A tryptophan on a loop, with a phenylalanine almost beside it, was the most distinctive feature of this site on a DUF4304 domain-containing protein from Bacteroidales. The binder was a helical minibinder of 63 residues. All structures and outcomes here were computed, and none was measured in an experiment.

Target sequence: MKIQDVKKHIFSTLEPFAAANGFKILRGRFALSRKVGSRTDGIFFTYCSWGFEVNIFPYVRVDYGEITTICNDCGFTLNHSAFINLLLLQRIKLQGFNPDLRWKMQVAKTDRFILLDNEYDDYNRLDMGLSPLLPIALDFLSQYDSIDSIDRLFNTMPIEQYSPYCSGLDTHCMVGLISAKLSNNADYENVKRMYQRIVKKEDFTSEMKSSFLRVVAYLEQI

Starting binder: GLEKMFRRLIIMARKYKRQQKIGSRETVNAYRTSYMWHINQYSAATGRTADEILRRLAEILAQ

Backbone model:
């Protein structure tokens, strides 16, 4: 199974959805993208092409340039304000989230579509699995339609050790702090102290800790 | 068998190493996650730790 044939199939399947919902197809990024005011919405895919199988991981994302730019300028690479695997999100909507769910789905390989050969049935299963994810993605994009919603997503108390809507606790600390400041969260000073304690305590790289200090310093000036 | 599992791990280790240099963060994460899944399966099948297996694969890739 060639990854380029799988990509071609996915884009063909998604063309009517993209047109109906204002997405551009970005072939080089394996993504659908649309700008809505100050944010960028995305439905994107990652993959593994092992030769003996292809794995396709579907995602939805929002990105607020205000958040991403601050983080990147302070030396911490951030590509999304919030994102999640759509198969994981589907499972959360059905049965709720628990901290082990992401790992359990990774072990069971239920966070991806698997294609083994140029079998017509693999493409049909992909289409059948992808179709119900599209309204789930649109619901996510409508729900997280402001920096205030990003602040609420990451800073609702009690704050979980890591969120399914980001890649790790380091990212959570960055987006959580920045979104609290930009949304004028009344509890910002408490949120800041909490993230400072987490960053001090956790086994993050010295580069991440240094970048976090630069973010704090920047946010104090604005 | 075990020999086939290990040959697949060599392929995966090589592809993952390439993706670490050129892939996006999300793509590298996808390769790592799938690679570690197969490492853990081989670890369970052989009784060797994931660290032992990773060291062996690193030696092979260095050749």

In the starting model, the binder's first helix set Arg8, Met12 and Lys15 against the target loop carrying Trp50 and Phe52. Its second helix crossed the neighbouring strands, reaching target His80 at one end and Val107 at the other. Below, every residue numbered under 40 belongs to the binder, and every higher one to the target. Each mutant was built on, and compared with, the best design so far, called the template.

## Mutant 1: M12A and E26K

With M12A and E26K, predicted affinity fell. In the template, Met12 on the first helix lay against target Trp50 and Phe52, and Glu26 on the second hydrogen-bonded to target His80. The mutant could not be placed reliably. Shortening the methionine and reversing the glutamate's charge could each have been responsible, and neither was kept.

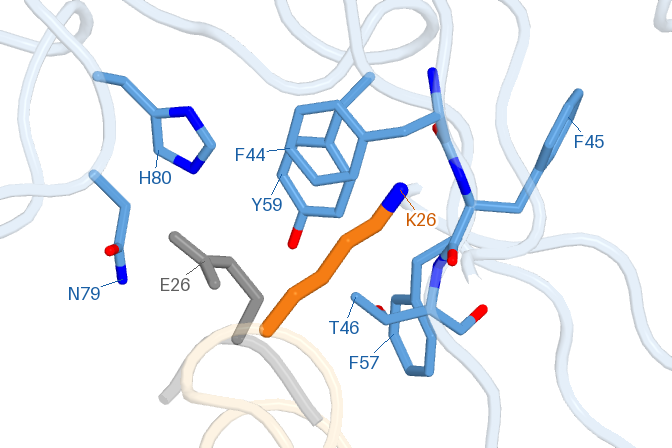
E26K laid onto the template's pose near target Phe44, Thr46 and His80, with the old side chain gray, the new one orange and target residues blue. Here and below, any dashes link polar atoms that lie close in one sampled model; the text goes by what most predictions agree on, which may be fewer bonds.

## Mutant 2: R25K and E26D

The R25K and E26D mutant was predicted to associate more readily than the template. The shorter Asp26 preserved the hydrogen bond to target His80. Arg25 had only brushed target Ser167, Asp170 and Thr171, and Lys25 brushed Thr77 instead. Both substitutions conserved charge, and the contacts did not explain the gain. The pair entered the template.

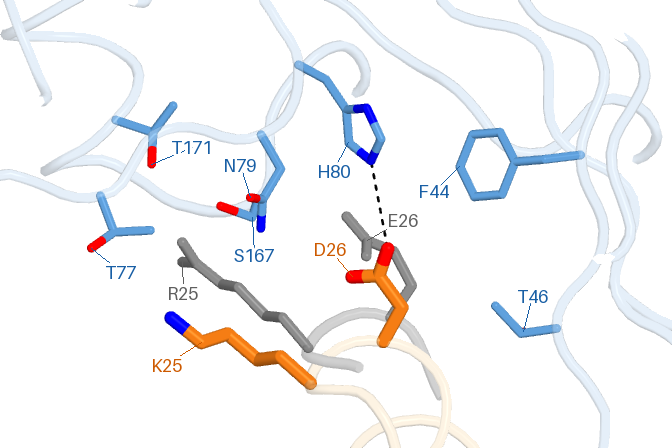
E26D and R25K with target Thr77, Asn79, His80 and Ser167.

## Mutant 3: R18K and W37Y

Tighter binding was computed for R18K with W37Y. Position 18, on the first helix, made no lasting contact with either side chain. On the second helix, Trp37 had rested on target Val107 and Lys109, whereas Tyr37 met only Val107. The smaller ring may have fitted better, though the contacts showed no clear advantage. Both substitutions were carried forward.

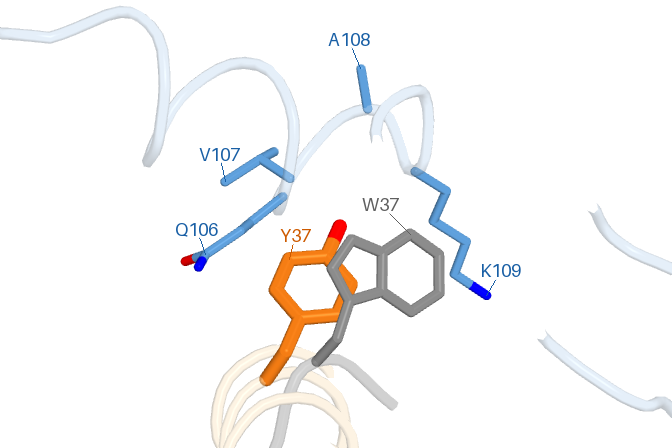
W37Y with target Gln106, Val107 and Lys109.

## Mutant 4: I11V and K15Y

For I11V with K15Y, binding was expected to be much weaker than the template's. Ile11 had touched target Phe52 and Lys15 had lain along Trp50, but the mutant had no dependable placement. Valine shortens the reach, while tyrosine replaces a flexible, charged chain with a rigid ring. Either could have spoiled the fit to the loop, and the template stood.

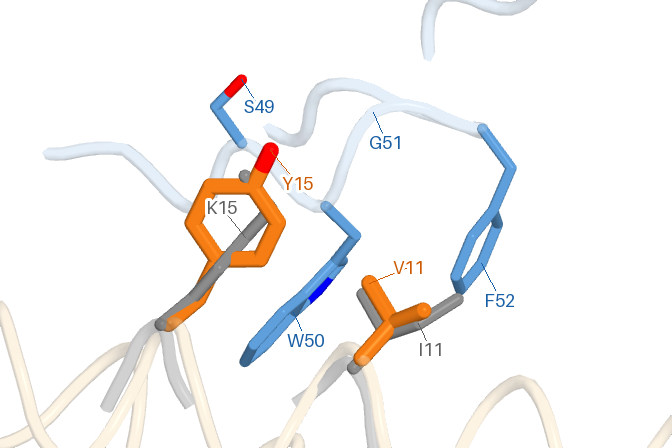
K15Y and I11V beside target Trp50 and Phe52.

## Mutant 5: Q19K and A30R

Q19K and A30R sharply lowered predicted affinity. Gln19 had grazed target Tyr47, and Ala30 had sat against Phe57. The binder adopted another pose, in which neither new side chain engaged the target consistently. A long, charged arginine probably could not fit where alanine faced the strands, although Q19K may have contributed. Both were discarded.

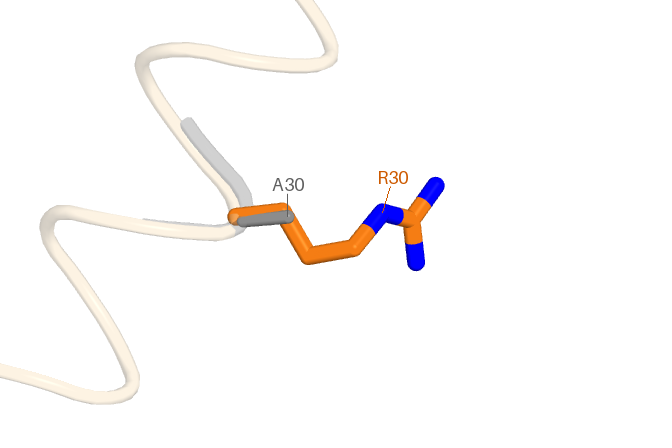
A30R, with the old binder laid onto the new pose and no target residue close enough to draw.

## Mutant 6: K15N and D26H

Carrying K15N and D26H, the binder was predicted to associate far less readily. In the current template, Lys15 lay on target Trp50, while Asp26 touched Phe44 and bonded to His80. No trustworthy pose emerged for the mutant. Asparagine lacks lysine's long hydrocarbon stem and histidine lacks aspartate's negative charge, so either loss might have mattered. Neither substitution was kept.

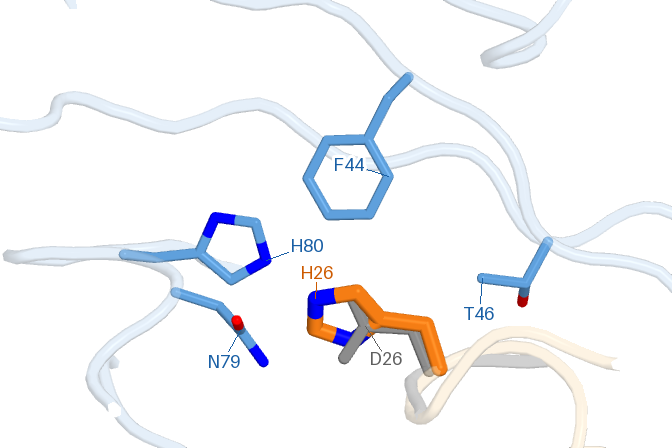
D26H laid onto the template's pose near target Phe44, Asn79 and His80.

## Mutant 7: Y31D

Y31D gave much weaker computed binding. Tyr31, on the second helix, had nestled against target Tyr47, Cys48 and Trp50 and hydrogen-bonded to the backbone of Ser49. With aspartate, the binder could not be positioned with any certainty. This lone substitution suggested that a short, charged group could replace neither the ring's surface nor its reach to the backbone. Tyr31 stayed.

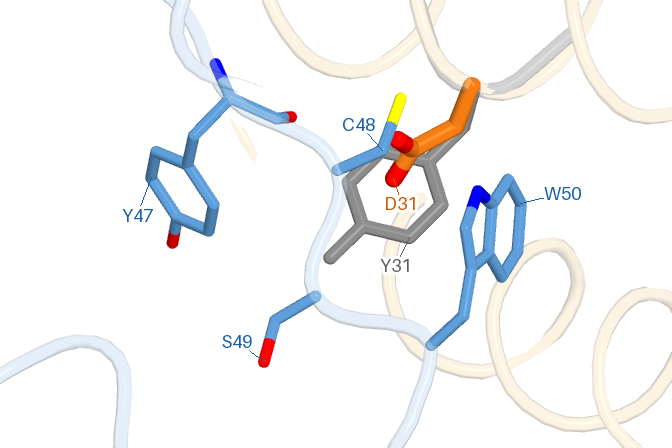
Y31D laid onto the template's pose beside target Tyr47, Cys48, Ser49 and Trp50.

## Mutant 8: R8A

The R8A mutant was expected to bind far more weakly than the template. Arg8 had lain against target Phe52, which alanine no longer reached, and binder Ile11 lost its contact with that ring too. Arginine offers an aromatic ring both a long stem and a flat, positive tip, and here it may also have steadied the first helix on the loop. It was retained.

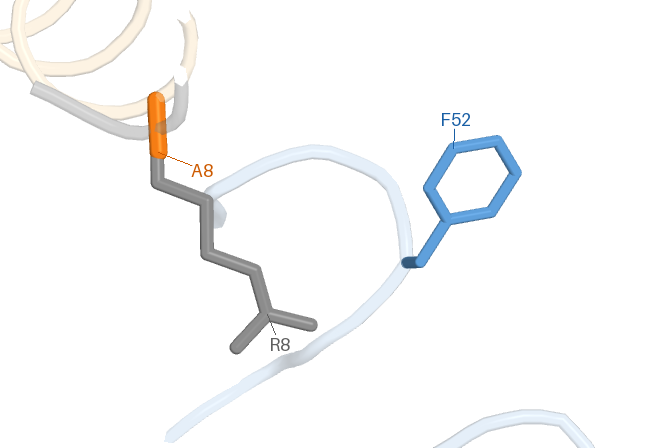
R8A beside target Phe52.

## Mutant 9: R8Q and A30G

Predicted affinity dropped steeply with R8Q and A30G. Gln8 still met target Phe52, but Gly30 only skimmed Cys48, Phe57 and Arg112. The binder gained contacts at target Ser49 and Trp50 while losing the Asp26 bond to His80 and the contacts of Thr27 and Tyr31 with Tyr47. Glycine may have loosened the second helix, though the lost charge at position 8 could also have counted. The template was unchanged.

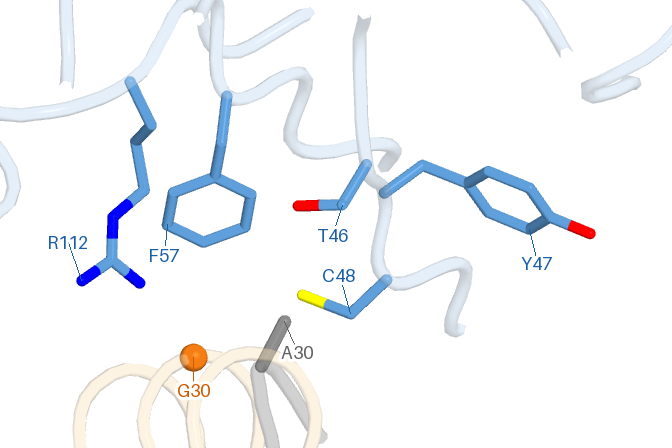
A30G with target Cys48, Phe57 and Arg112.

## Mutant 10: A30T

The A30T mutant associated more readily than the template in the prediction. Thr30 kept alanine's contact with target Phe57 and also pressed against Thr46, forming a hydrogen bond to it. Elsewhere, binder Tyr37 gained target Trp103, and Ser34 eased away from Trp50. Threonine's methyl and hydroxyl apparently suited this small, partly polar space, and it joined the template.

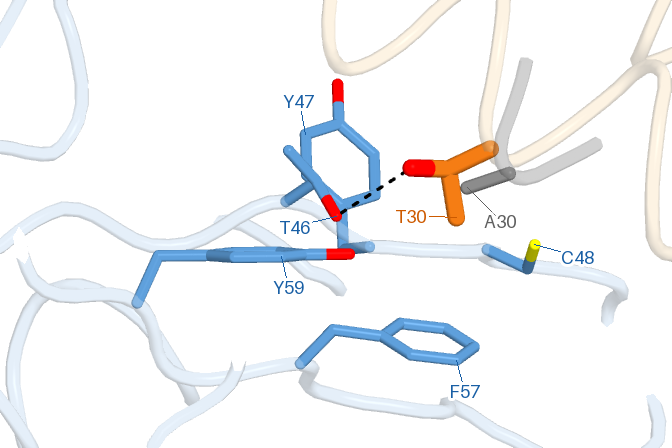
A30T with target Thr46 and Phe57.

## Mutant 11: Y31E

Far weaker binding was computed for Y31E. Tyrosine's contacts with target Tyr47 through Trp50 vanished, and the binder moved to a different pose in which Glu31 had no stable partner. Glutamate's extra length over aspartate offered no rescue, which suggested that this largely aromatic patch disfavoured an acid or needed the ring. Tyr31 remained.

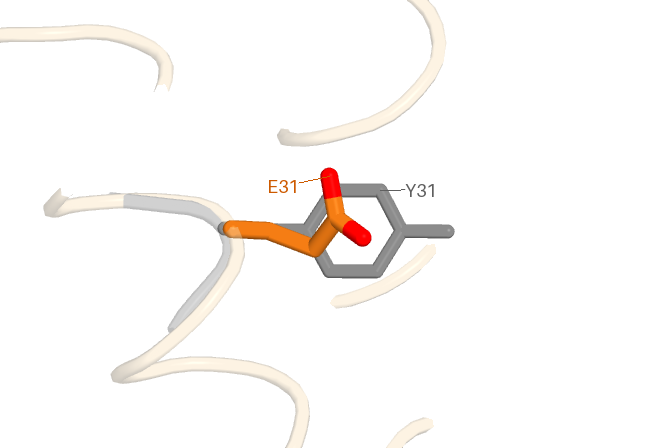
Y31E, with the old binder laid onto the new pose and no target residue within drawing distance.

## Mutant 12: T30A and Y35F

With T30A and Y35F, expected binding was well below the template's. Ala30 still touched target Phe57 but gave up Thr46, and the Gln19 bond to Tyr47 and Asp26 contact with Phe44 also disappeared. Position 35 only grazed target Trp50 with either ring. Undoing A30T plausibly explained part of the loss, but a cost from Y35F could not be excluded. Neither was kept.

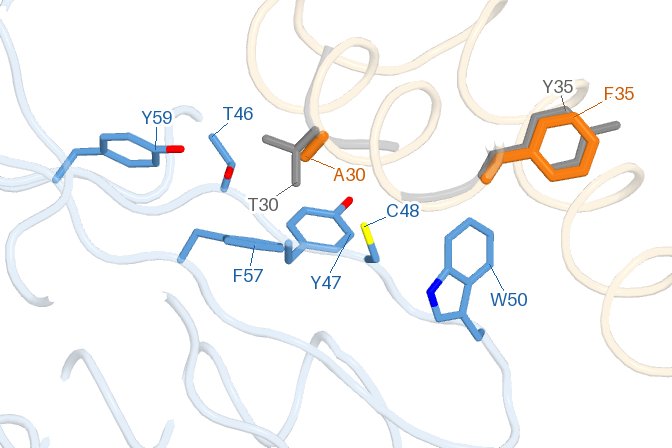
T30A and Y35F with target Thr46, Trp50 and Phe57.

## Mutant 13: I11L and S34H

I11L and S34H raised predicted affinity. Leu11 reached target Trp50 as well as Phe52, where isoleucine had met only the latter. On the second helix, Ser34 had been in slight contact with target Cys48, Trp50 and Arg112, whereas His34 settled against Cys48, Phe57 and Gln106. Both seemed to fill space more fully, so the credit could not be divided. Both passed into the template.

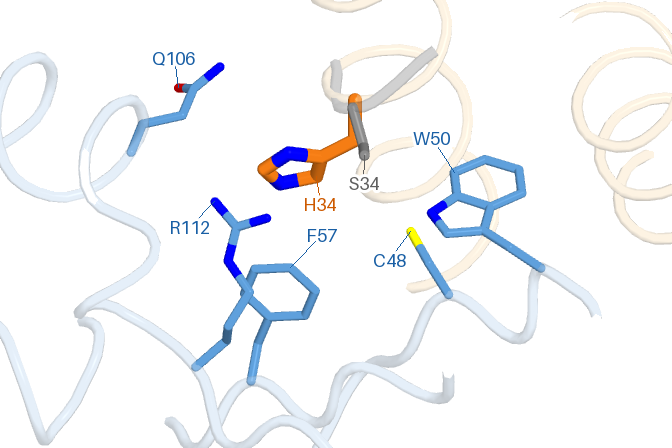
S34H with target Cys48, Phe57 and Gln106.

## Mutant 14: L11Y and Y37F

The L11Y and Y37F mutant was modelled as associating much less readily. Tyr11 kept target Trp50 and bonded to the Gly51 backbone, but both it and binder Met12 lost Phe52. Phe37 held target Val107 without tyrosine's contact with Trp103. The new hydrogen bond apparently did not repay the lost aromatic contacts, and both substitutions were dropped.

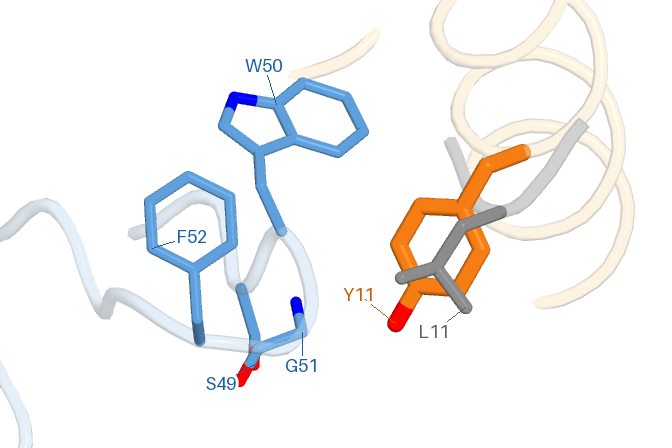
L11Y with target Trp50, Gly51 and Phe52.

## Mutant 15: T30A and H34S

Computed binding weakened greatly with T30A and H34S, which restored two starting residues. Ala30 touched target Tyr47 and Phe57 but lost Thr46. Ser34 hydrogen-bonded to Trp50 in place of histidine's contacts with Cys48, Phe57 and Gln106. Elsewhere some contacts formed, but binder Gln19 left Tyr47 and Asp26 left Phe44. The smaller pair probably underfilled the surface over the strands, and the template stood.

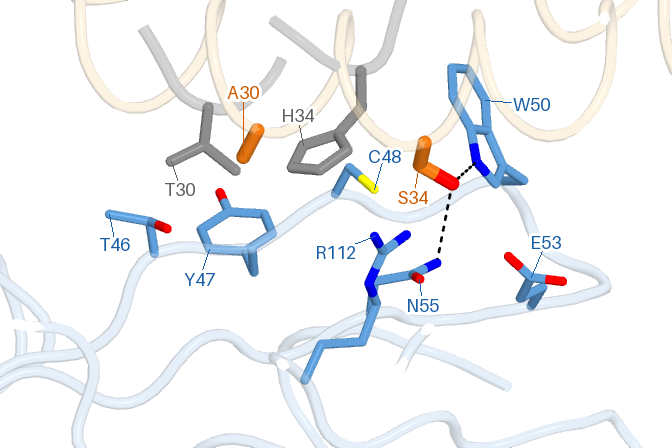
H34S and T30A with target Thr46, Tyr47, Cys48 and Trp50.

## Mutant 16: R8H and K25L

For R8H with K25L, much weaker binding than the template's was expected. Arg8 had contacted target Phe52, and Lys25 had by now come to rest on Asn79. The pose changed, leaving both new residues without regular partners. Histidine may have been too short, or leucine ill suited to a polar loop. Neither was carried forward.

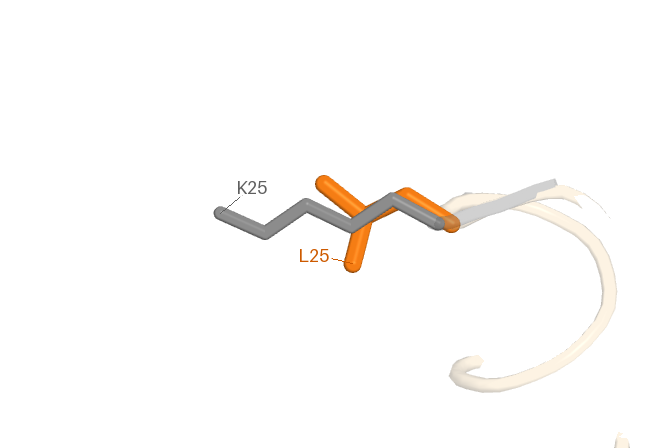
K25L, with the old binder laid onto the new pose and no target residue near enough to show.

## Mutant 17: L11Y and K15N

Predicted affinity fell a long way with L11Y and K15N. Tyr11 again bonded to the target's Gly51 backbone, and Asn15 lost lysine's contact with Trp50. Binder positions 8, 11 and 12 all left Phe52, despite new contacts for the second helix at His80 and Cys48. Both Tyr11 mutants thus drew Met12 off Phe52, hinting that the bulky ring displaced the first helix. The pair was rejected.

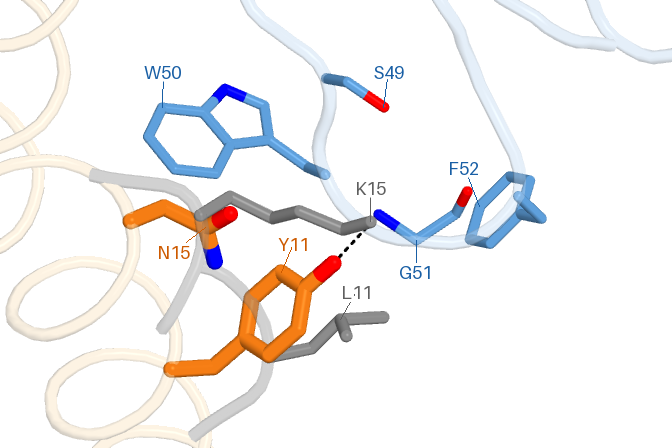
L11Y and K15N with target Trp50, Gly51 and Phe52.

## Mutant 18: K25V and T27I

The K25V and T27I mutant was predicted to associate far less readily. Lys25 had lain on target Asn79 and Thr27 on Tyr47, and the mutant had no credible placement. Both substitutions put branched, nonpolar groups in place of polar ones near the start of the second helix, but the responsible one could not be identified. The template was kept.

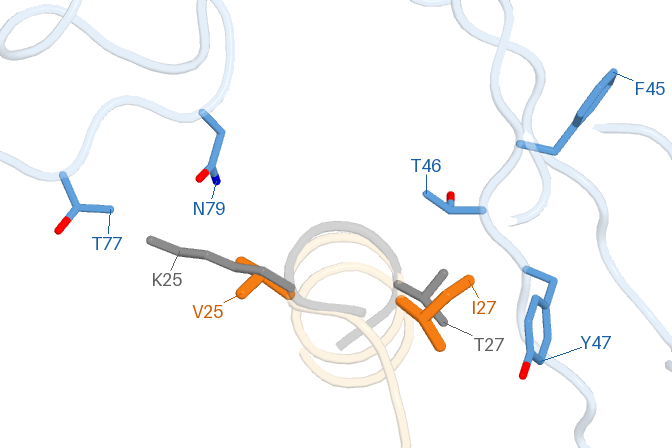
T27I and K25V laid onto the template's pose near target Tyr47 and Asn79.

## What the target wanted

The best design was mutant 13, carrying I11L, R18K, R25K, E26D, A30T, S34H and W37Y. Its interface was modelled with confidence, and its predicted binding was far stronger than the starting binder's.

Final binder: GLEKMFRRLILMARKYKKQQKIGSKDTVNTYRTHYMYHINQYSAATGRTADEILRRLAEILAQ

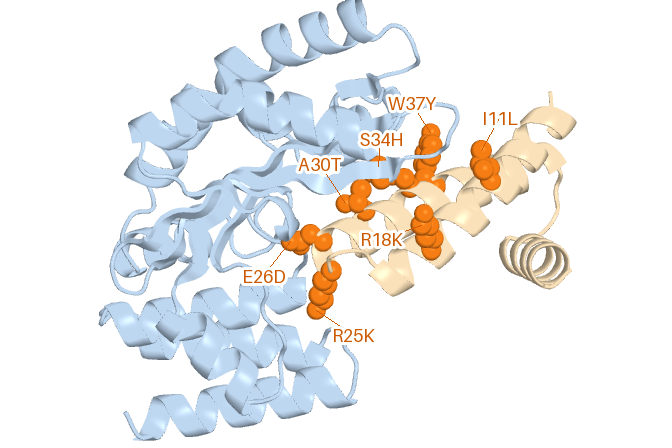
The whole final complex, with the target pale blue, the binder pale orange and side chains that differ from the start as orange spheres.

On the first helix, the predictions favoured flexible side chains with substantial hydrocarbon surface around target Trp50 and Phe52: Arg8, Leu11, Met12 and Lys15. On the second, they favoured Tyr31 against target Tyr47 through Trp50, and a small residue with a hydroxyl, Thr30, between Thr46 and Phe57. The best design also had an acid at 26 for target His80, histidine at 34 over Cys48 and Phe57, and tyrosine at 37 against Trp103 and Val107. Polar Gln19 and Thr27 met target Tyr47, and Lys25 met Asn79.

The clearest things to avoid, each tested alone, were an acid at 31 and alanine at 8. With less certainty, because they came in pairs, the predictions also disfavoured tyrosine at 11, replacing Met12 or Lys15, nonpolar residues at 25 or 27, losing the acid at 26, and glycine or arginine at 30.